Mutating a minibinder against a bacterial DUF2294 family protein

The target is a bacterial DUF2294 family protein, or possibly one domain of it: MKKLDPTMAEQVAHAVRVFQEQRTGYSPKAVTVVLSDDTLVVTLHEALSPAEKALSRTPEGAIQVQEYHRQLFRDSVDILRQEIKRITGVAVGEAAAEVETTTGAMVHAFTTGTMVQVFQLARRISMEVWSGNGSGDQPHTAEGLSC

The starting binder is a 94-residue miniprotein: SRKLTPAEKKRKLEEAGAEILRALRELGVPEAERREIERLLKQAIARSDKPKDAESKRIRQKAYKRINAAIHRHPDEAEDLMKALIEFKLTMSQ

Every effect comes from comparing predicted interfaces, so structures and outcomes alike are computed, not measured.

Problem 1. Each trial mutates the parent, the best binder so far, beginning with the starting design. Binder N68, on helix 3, only grazes target R23, T24 and G25, where a helix gives way to a loop. What does N68H do?

Solution. The calculation favors it, and N68H becomes part of the parent. H68 hydrogen bonds to the backbone of target R23 and T24 and packs against T24, while binder M82 gains contact with target L55. Helix ends often leave backbone groups without partners, and histidine probably reaches these better than the shorter asparagine.

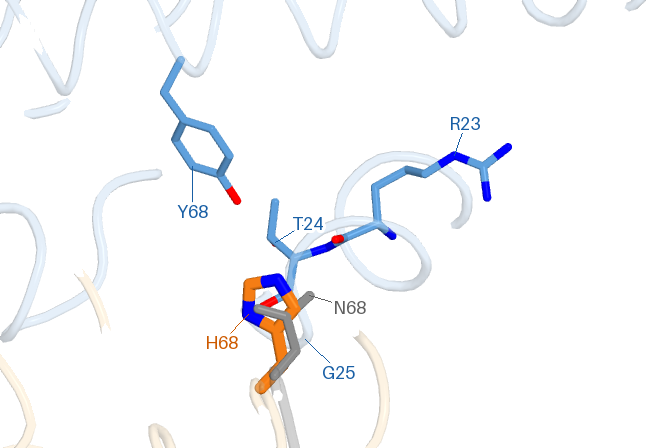
N68H is shown with the old side chain in gray, the new one in orange, and target R23, T24, G25 and Y68 in blue. Here and below, any dashes link polar atoms that lie close in one sampled model; the text goes by what most predictions agree on, which may be fewer bonds.

Problem 2. Binder H72, on helix 3, lightly touches target G25, and binder K83, on helix 4, packs against target L55. How does H72E/K83M fare?

Solution. The pair is strongly disfavored, and the parent stays. No reliable pose is predicted, so there are no new contacts to interpret. Glutamate may sit poorly beside the target's loop backbone, or the charge of lysine may be missed, but the trial cannot separate the two.

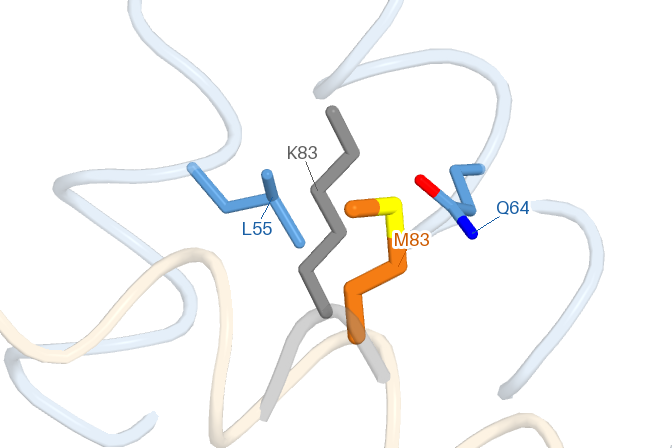
K83M is shown with target L55 and Q64.

Problem 3. Binder Q61, on helix 3, just brushes target R23. What follows from Q61E, which places a negative charge near that arginine?

Solution. The calculation is indifferent, and the mutation is not kept. E61 makes no lasting contact with the target. Opposite charges can form a salt bridge, but this position seems too peripheral to hold one.

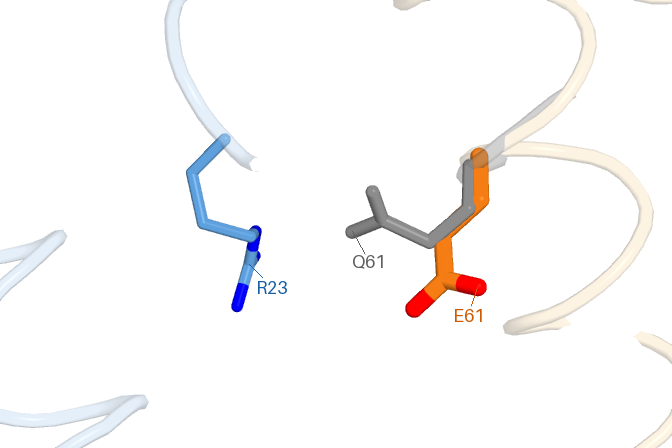
Q61E is shown with target R23.

Problem 4. On binder helix 4, A78 grazes target A51, and L90 packs against target E67. What is the effect of A78L/L90I?

Solution. The calculation disfavors it heavily, and both mutations are dropped. The variant has no dependable pose. Leucine may be too bulky for position 78, and isoleucine, which branches close to the backbone, may fit position 90 poorly. Either or both could be responsible.

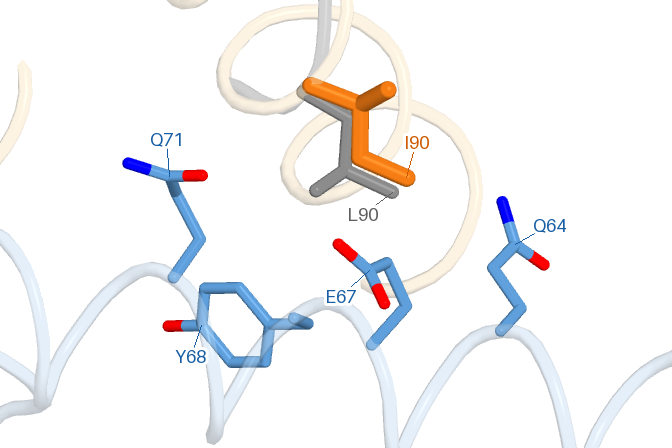
L90I is shown with target Q64, E67, Y68 and Q71, with the variant laid onto the parent's pose.

Problem 5. Further contacts on binder helix 4 come from I86, against target Q64 and Y68, and S93, against target Q71. How does I86F/S93I compare with the parent?

Solution. It is disfavored by a wide margin and discarded. The prediction settles on no trustworthy arrangement of the two proteins. A phenyl ring could crowd the space beside target Y68, although the isoleucine at binder position 93 cannot be cleared of blame.

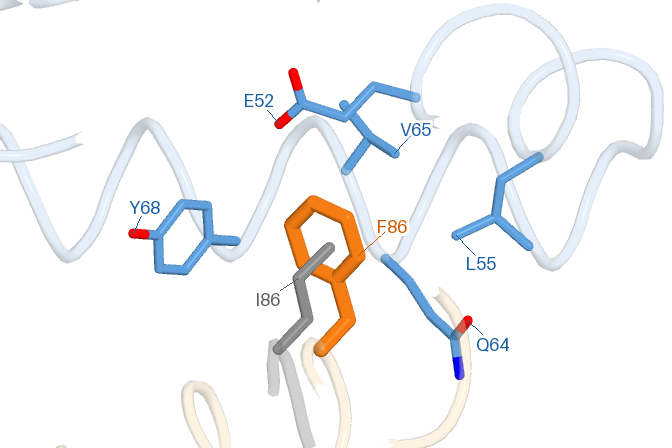
I86F is shown with target E52, L55, Q64, V65 and Y68.

Problem 6. Binder Q61 still skims target R23, and binder S93 rests on target Q71. What happens with Q61D/S93R?

Solution. The pair is neither favored nor disfavored, so the parent stands. D61 has no steady partner on the target. R93 keeps the packing on target Q71 and adds a salt bridge to target D75, while binder M82 loses target L55. An exposed salt bridge may add little because water already satisfies both charges, or its benefit may be offset by the lost packing.

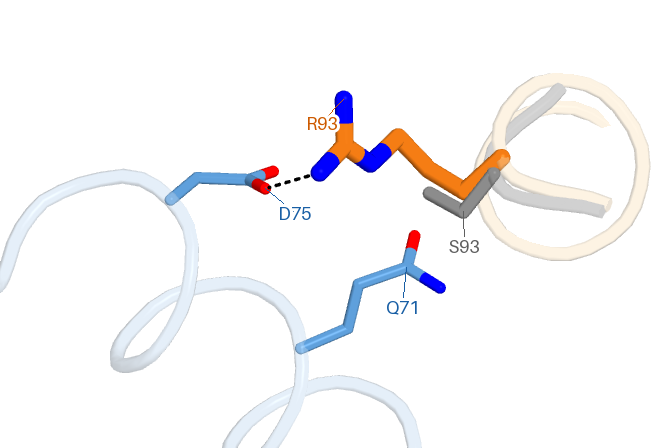
S93R is shown with target Q71 and D75.

Problem 7. Binder A7, on helix 1, has no regular contact with the target. Does A7E matter?

Solution. The calculation sees essentially no difference, and alanine stays. E7 is also out of contact, so its charge presumably meets only solvent.

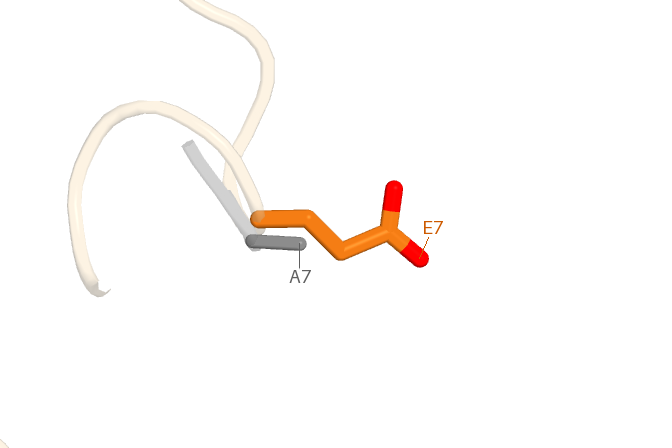
A7E is shown, with no target residue near enough to draw.

Problem 8. Binder A16, on helix 1, is out of contact with the target. Binder K89, on helix 4, hydrogen bonds to target Y68 and packs against it. What does A16L/K89Y do?

Solution. This pair is strongly favored by the calculation, and both mutations join N68H in the parent. Y89 packs against target Y68, Q71 and L72 and hydrogen bonds to target R23 and D75. Elsewhere, binder H68 gains a hydrogen bond to target Y68, and binder E87 gains one to target Q64.

Tyrosine plausibly suits this site because its ring covers nonpolar surface while its hydroxyl reaches the charged residues alongside. L16 makes no steady target contact, so Y89 is the likelier cause. Neither is tested alone, however, and L16 could help through the binder's own fold.

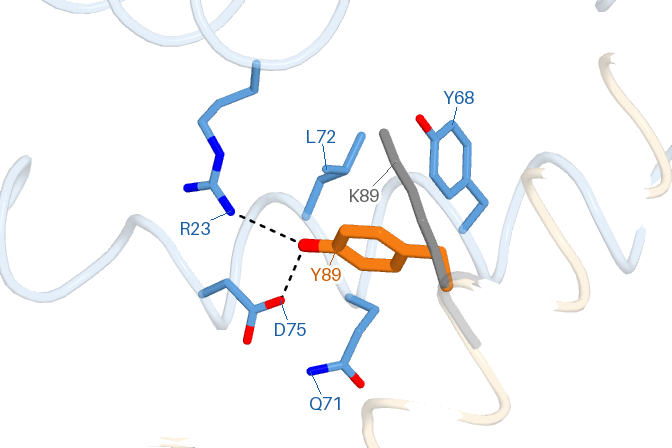
K89Y is shown with target R23, Y68, Q71, L72 and D75.

Problem 9. In the new parent, binder Q61 grazes target R23, and binder D80, on helix 4, has no steady target contact. How does Q61E/D80G fare?

Solution. The outcome is about even, and neither mutation is carried forward. E61 only skims target R23, G80 stays out of contact, and binder H68 loses its hydrogen bond to the backbone of target R23. Glycine tends to loosen a helix, but no net cost appears here.

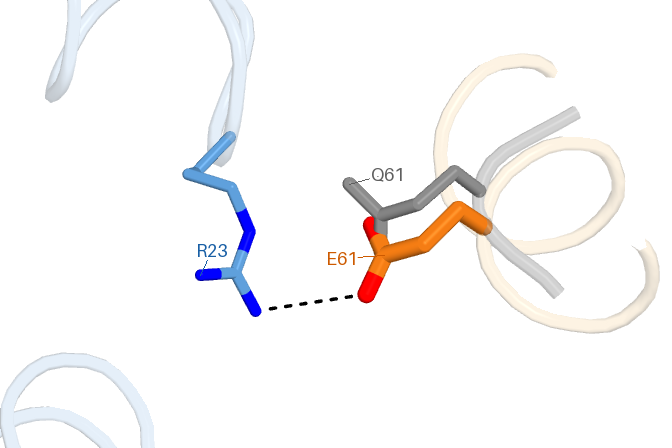
Q61E is shown with target R23.

Problem 10. Binder K10, on helix 1, does not engage the target, while binder Q61 lies at the fringe of target R23. What about K10R/Q61E?

Solution. The calculation has no real preference, so the parent is retained. R10 preserves the positive charge and finds no target partner, and E61 again just brushes target R23. Being near an opposite charge is apparently not enough to make an acid useful.

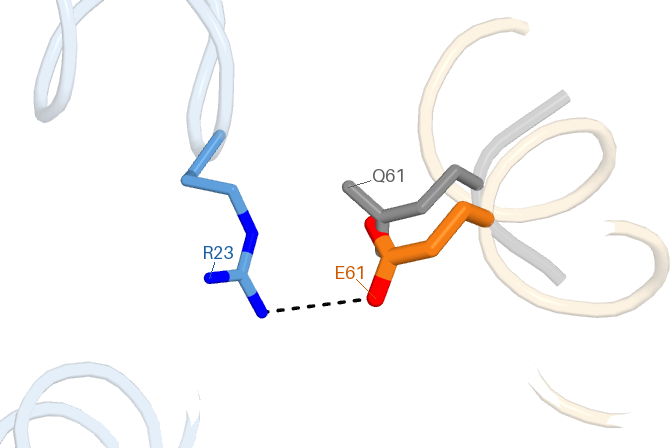
Q61E is shown with target R23.

Problem 11. Binder I86 now packs against target Q64, V65 and Y68, and binder L90 against target E67, Y68 and Q71. What is the result of I86V/L90Y?

Solution. The variant is sharply disfavored and set aside. The smaller V86 no longer reaches target V65, and Y90 keeps only target E67. Hydrogen bonds disappear between binder H72 and the backbone of target T24, binder E87 and target Q64, and binder Y89 and target R23. Binder K57 and R60 pick up target D75, by packing and a salt bridge respectively, without making up the loss. Such scattered changes suggest that the binder shifts when this central packing is disturbed, though the share of each mutation is unknown.

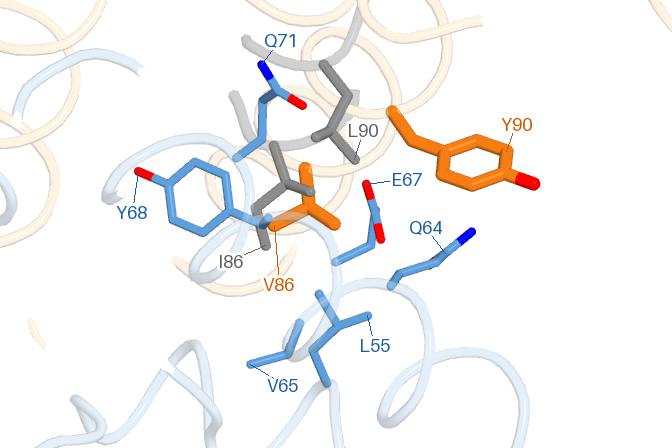
I86V/L90Y is shown with target L55, Q64, V65, E67, Y68 and Q71.

Problem 12. Binder L90 lies against target E67, Y68 and Q71, a patch that includes a negative charge. What does L90R do by itself?

Solution. The calculation disfavors it, and leucine stays. R90 merely grazes target Q71 and forms no salt bridge with target E67. Binder H68 and Y89 lose their hydrogen bonds to target R23, and binder E87 loses its bond to target Q64. This single mutation shows that position 90 matters in its own right. Leucine probably fits snugly against the ring and the carbon stems of these target side chains, where a long, charged arginine does not settle.

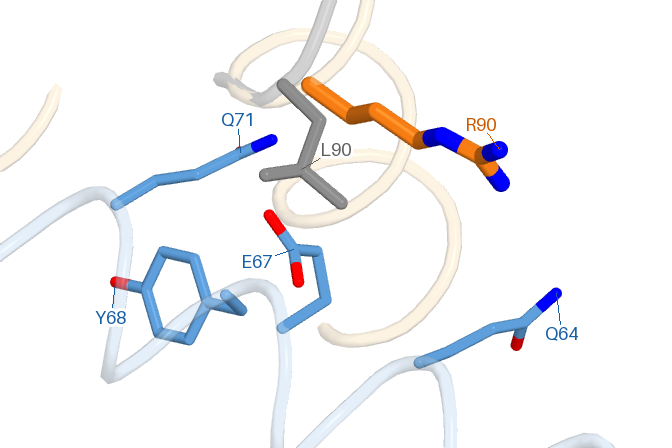
L90R is shown with target Q64, E67, Y68 and Q71.

Problem 13. Binder I71, on helix 3, lightly touches target A51, and binder L90 packs on target E67, Y68 and Q71. How does I71V/L90F compare?

Solution. It is heavily disfavored, and the parent is unchanged. F90 keeps leucine's partners and adds target Q64, while V71 skims target S49 and A51. Binder Q61 now packs on target R23, binder H68 packs on target Y68, and binder Y89 bonds to the backbone of target Q71. However, binder H68 loses its backbone bond to target R23, and binder H72 loses its backbone bond to target T24 and its packing on target G25.

Added contacts need not make a better design. The larger ring or the smaller valine may shift helix 3 and loosen its hold on the target's backbone.

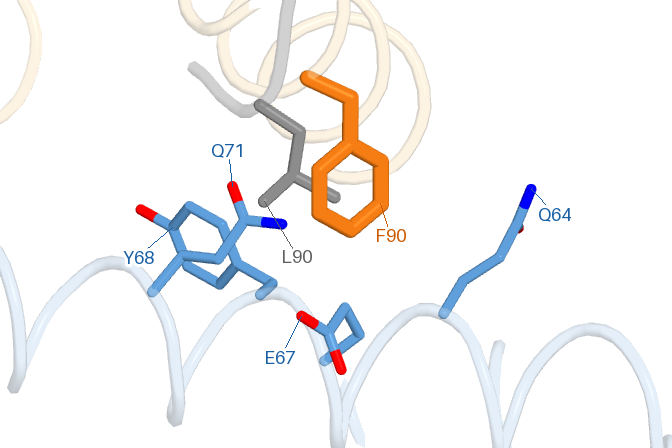
L90F is shown with target Q64, E67, Y68 and Q71.

Problem 14. Binder E87, on helix 4, hydrogen bonds to target Q64. What happens with E87L?

Solution. The calculation treats it as neutral, and it is not adopted. L87 packs against target Q64 instead. Glutamine offers both a polar tip and a carbon stem, so one modest interaction may simply replace another.

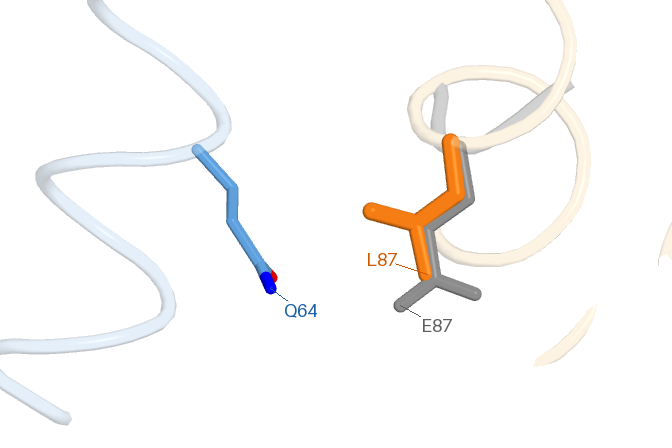
E87L is shown with target Q64.

Problem 15. On binder helix 4, E79 packs against target A54 and L55, and L85 grazes target Y68. What is the effect of E79D/L85F?

Solution. Variant and parent come out roughly level, so the parent remains. The shorter D79 keeps target L55 but loses target A54, and F85 packs against target Y68. Hydrogen bonds from binder H68 to target Y68 and from binder Y89 to target R23 are lost. Gains and losses may cancel, or all may be small.

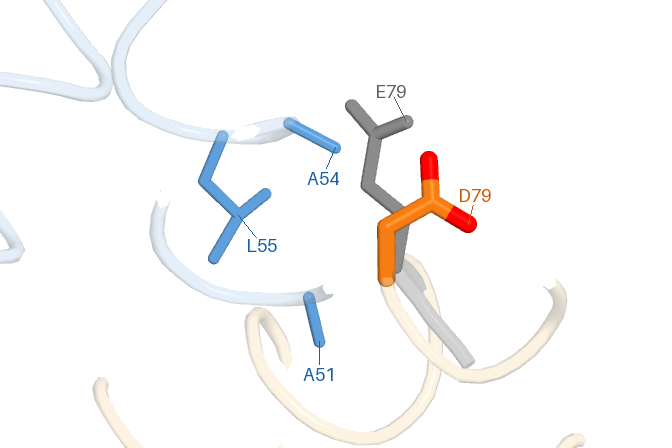
E79D is shown with target A51, A54 and L55.

Problem 16. Binder A7 remains out of contact with the target. What does A7E do now that the parent carries A16L/K89Y?

Solution. Once more the calculation leans neither way, and the mutation is left out. E7 has no target partner, yet the hydrogen bond from binder Y89 to target R23 disappears. No direct contact explains this, and the bond may simply be marginal.

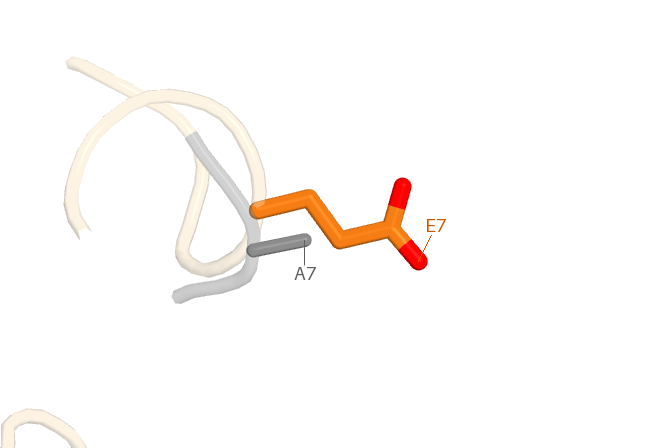
A7E is shown, with no target residue close enough to appear.

Problem 17. Binder A23, on helix 1, makes no steady contact with the target. How does A23L fare?

Solution. It is neither helped nor hurt appreciably in the calculation, and it is not kept. L23 also stays out of contact, so the extra nonpolar surface probably has nothing on the target to cover.

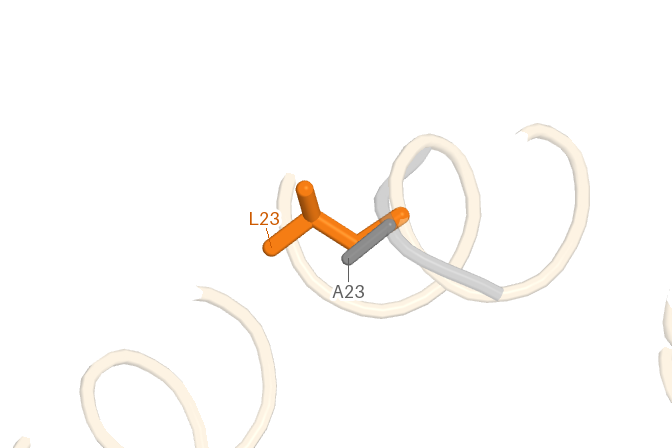
A23L is shown, with no target residue within drawing range.

The best design overall comes from trial 8 and carries A16L/N68H/K89Y. The calculation strongly favors it over the start, and its interface is predicted with confidence.

Its sequence is: SRKLTPAEKKRKLEELGAEILRALRELGVPEAERREIERLLKQAIARSDKPKDAESKRIRQKAYKRIHAAIHRHPDEAEDLMKALIEFYLTMSQ

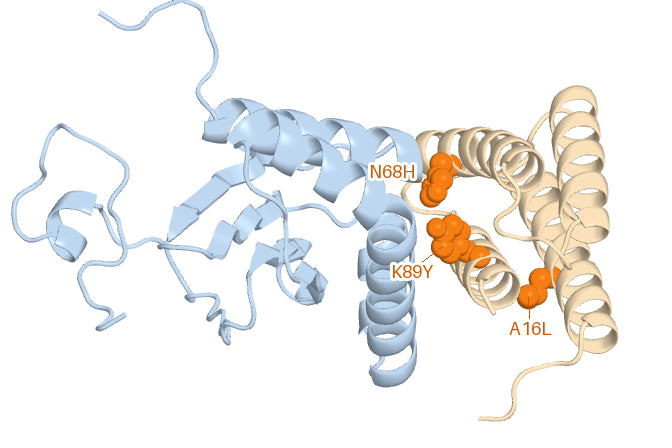
The final complex is shown with the target in pale blue, the binder in pale orange, and the side chains that differ from the start as orange spheres.

For this target, the predictions favor a binder whose helix 4 packs around target Y68. They favor keeping medium-sized aliphatic side chains at binder I86, against target Q64, V65 and Y68, and binder L90, against target E67, Y68 and Q71. At binder position 89, the favored design has a ring with a polar tip, tyrosine, which covers target Y68, Q71 and L72 and reaches target D75 and, less reliably, R23. Binder M82 spans target A51, E52, L55 and Y68, supported by binder E79 and K83 on target L55 and binder P75 on target P50.

On helix 3, the predictions favor side chains that can hydrogen bond to the backbone at the end of the target's helix. Binder H68 does this at target R23 and T24, and binder H72 does it at target T24 while packing on target G25 and Y26.

The changes to avoid are arginine at binder position 90 and, with less certainty, other replacements at 86 and 90 and the pair H72E/K83M. Every variant altering 86 or 90 is disfavored, though only L90R is tested alone. Binder position 87 accepts polar or nonpolar contact with target Q64. Acids at binder position 61, an arginine at 93, and the helix 1 mutations at 7, 10 and 23 bring no predicted gain in the variants tried.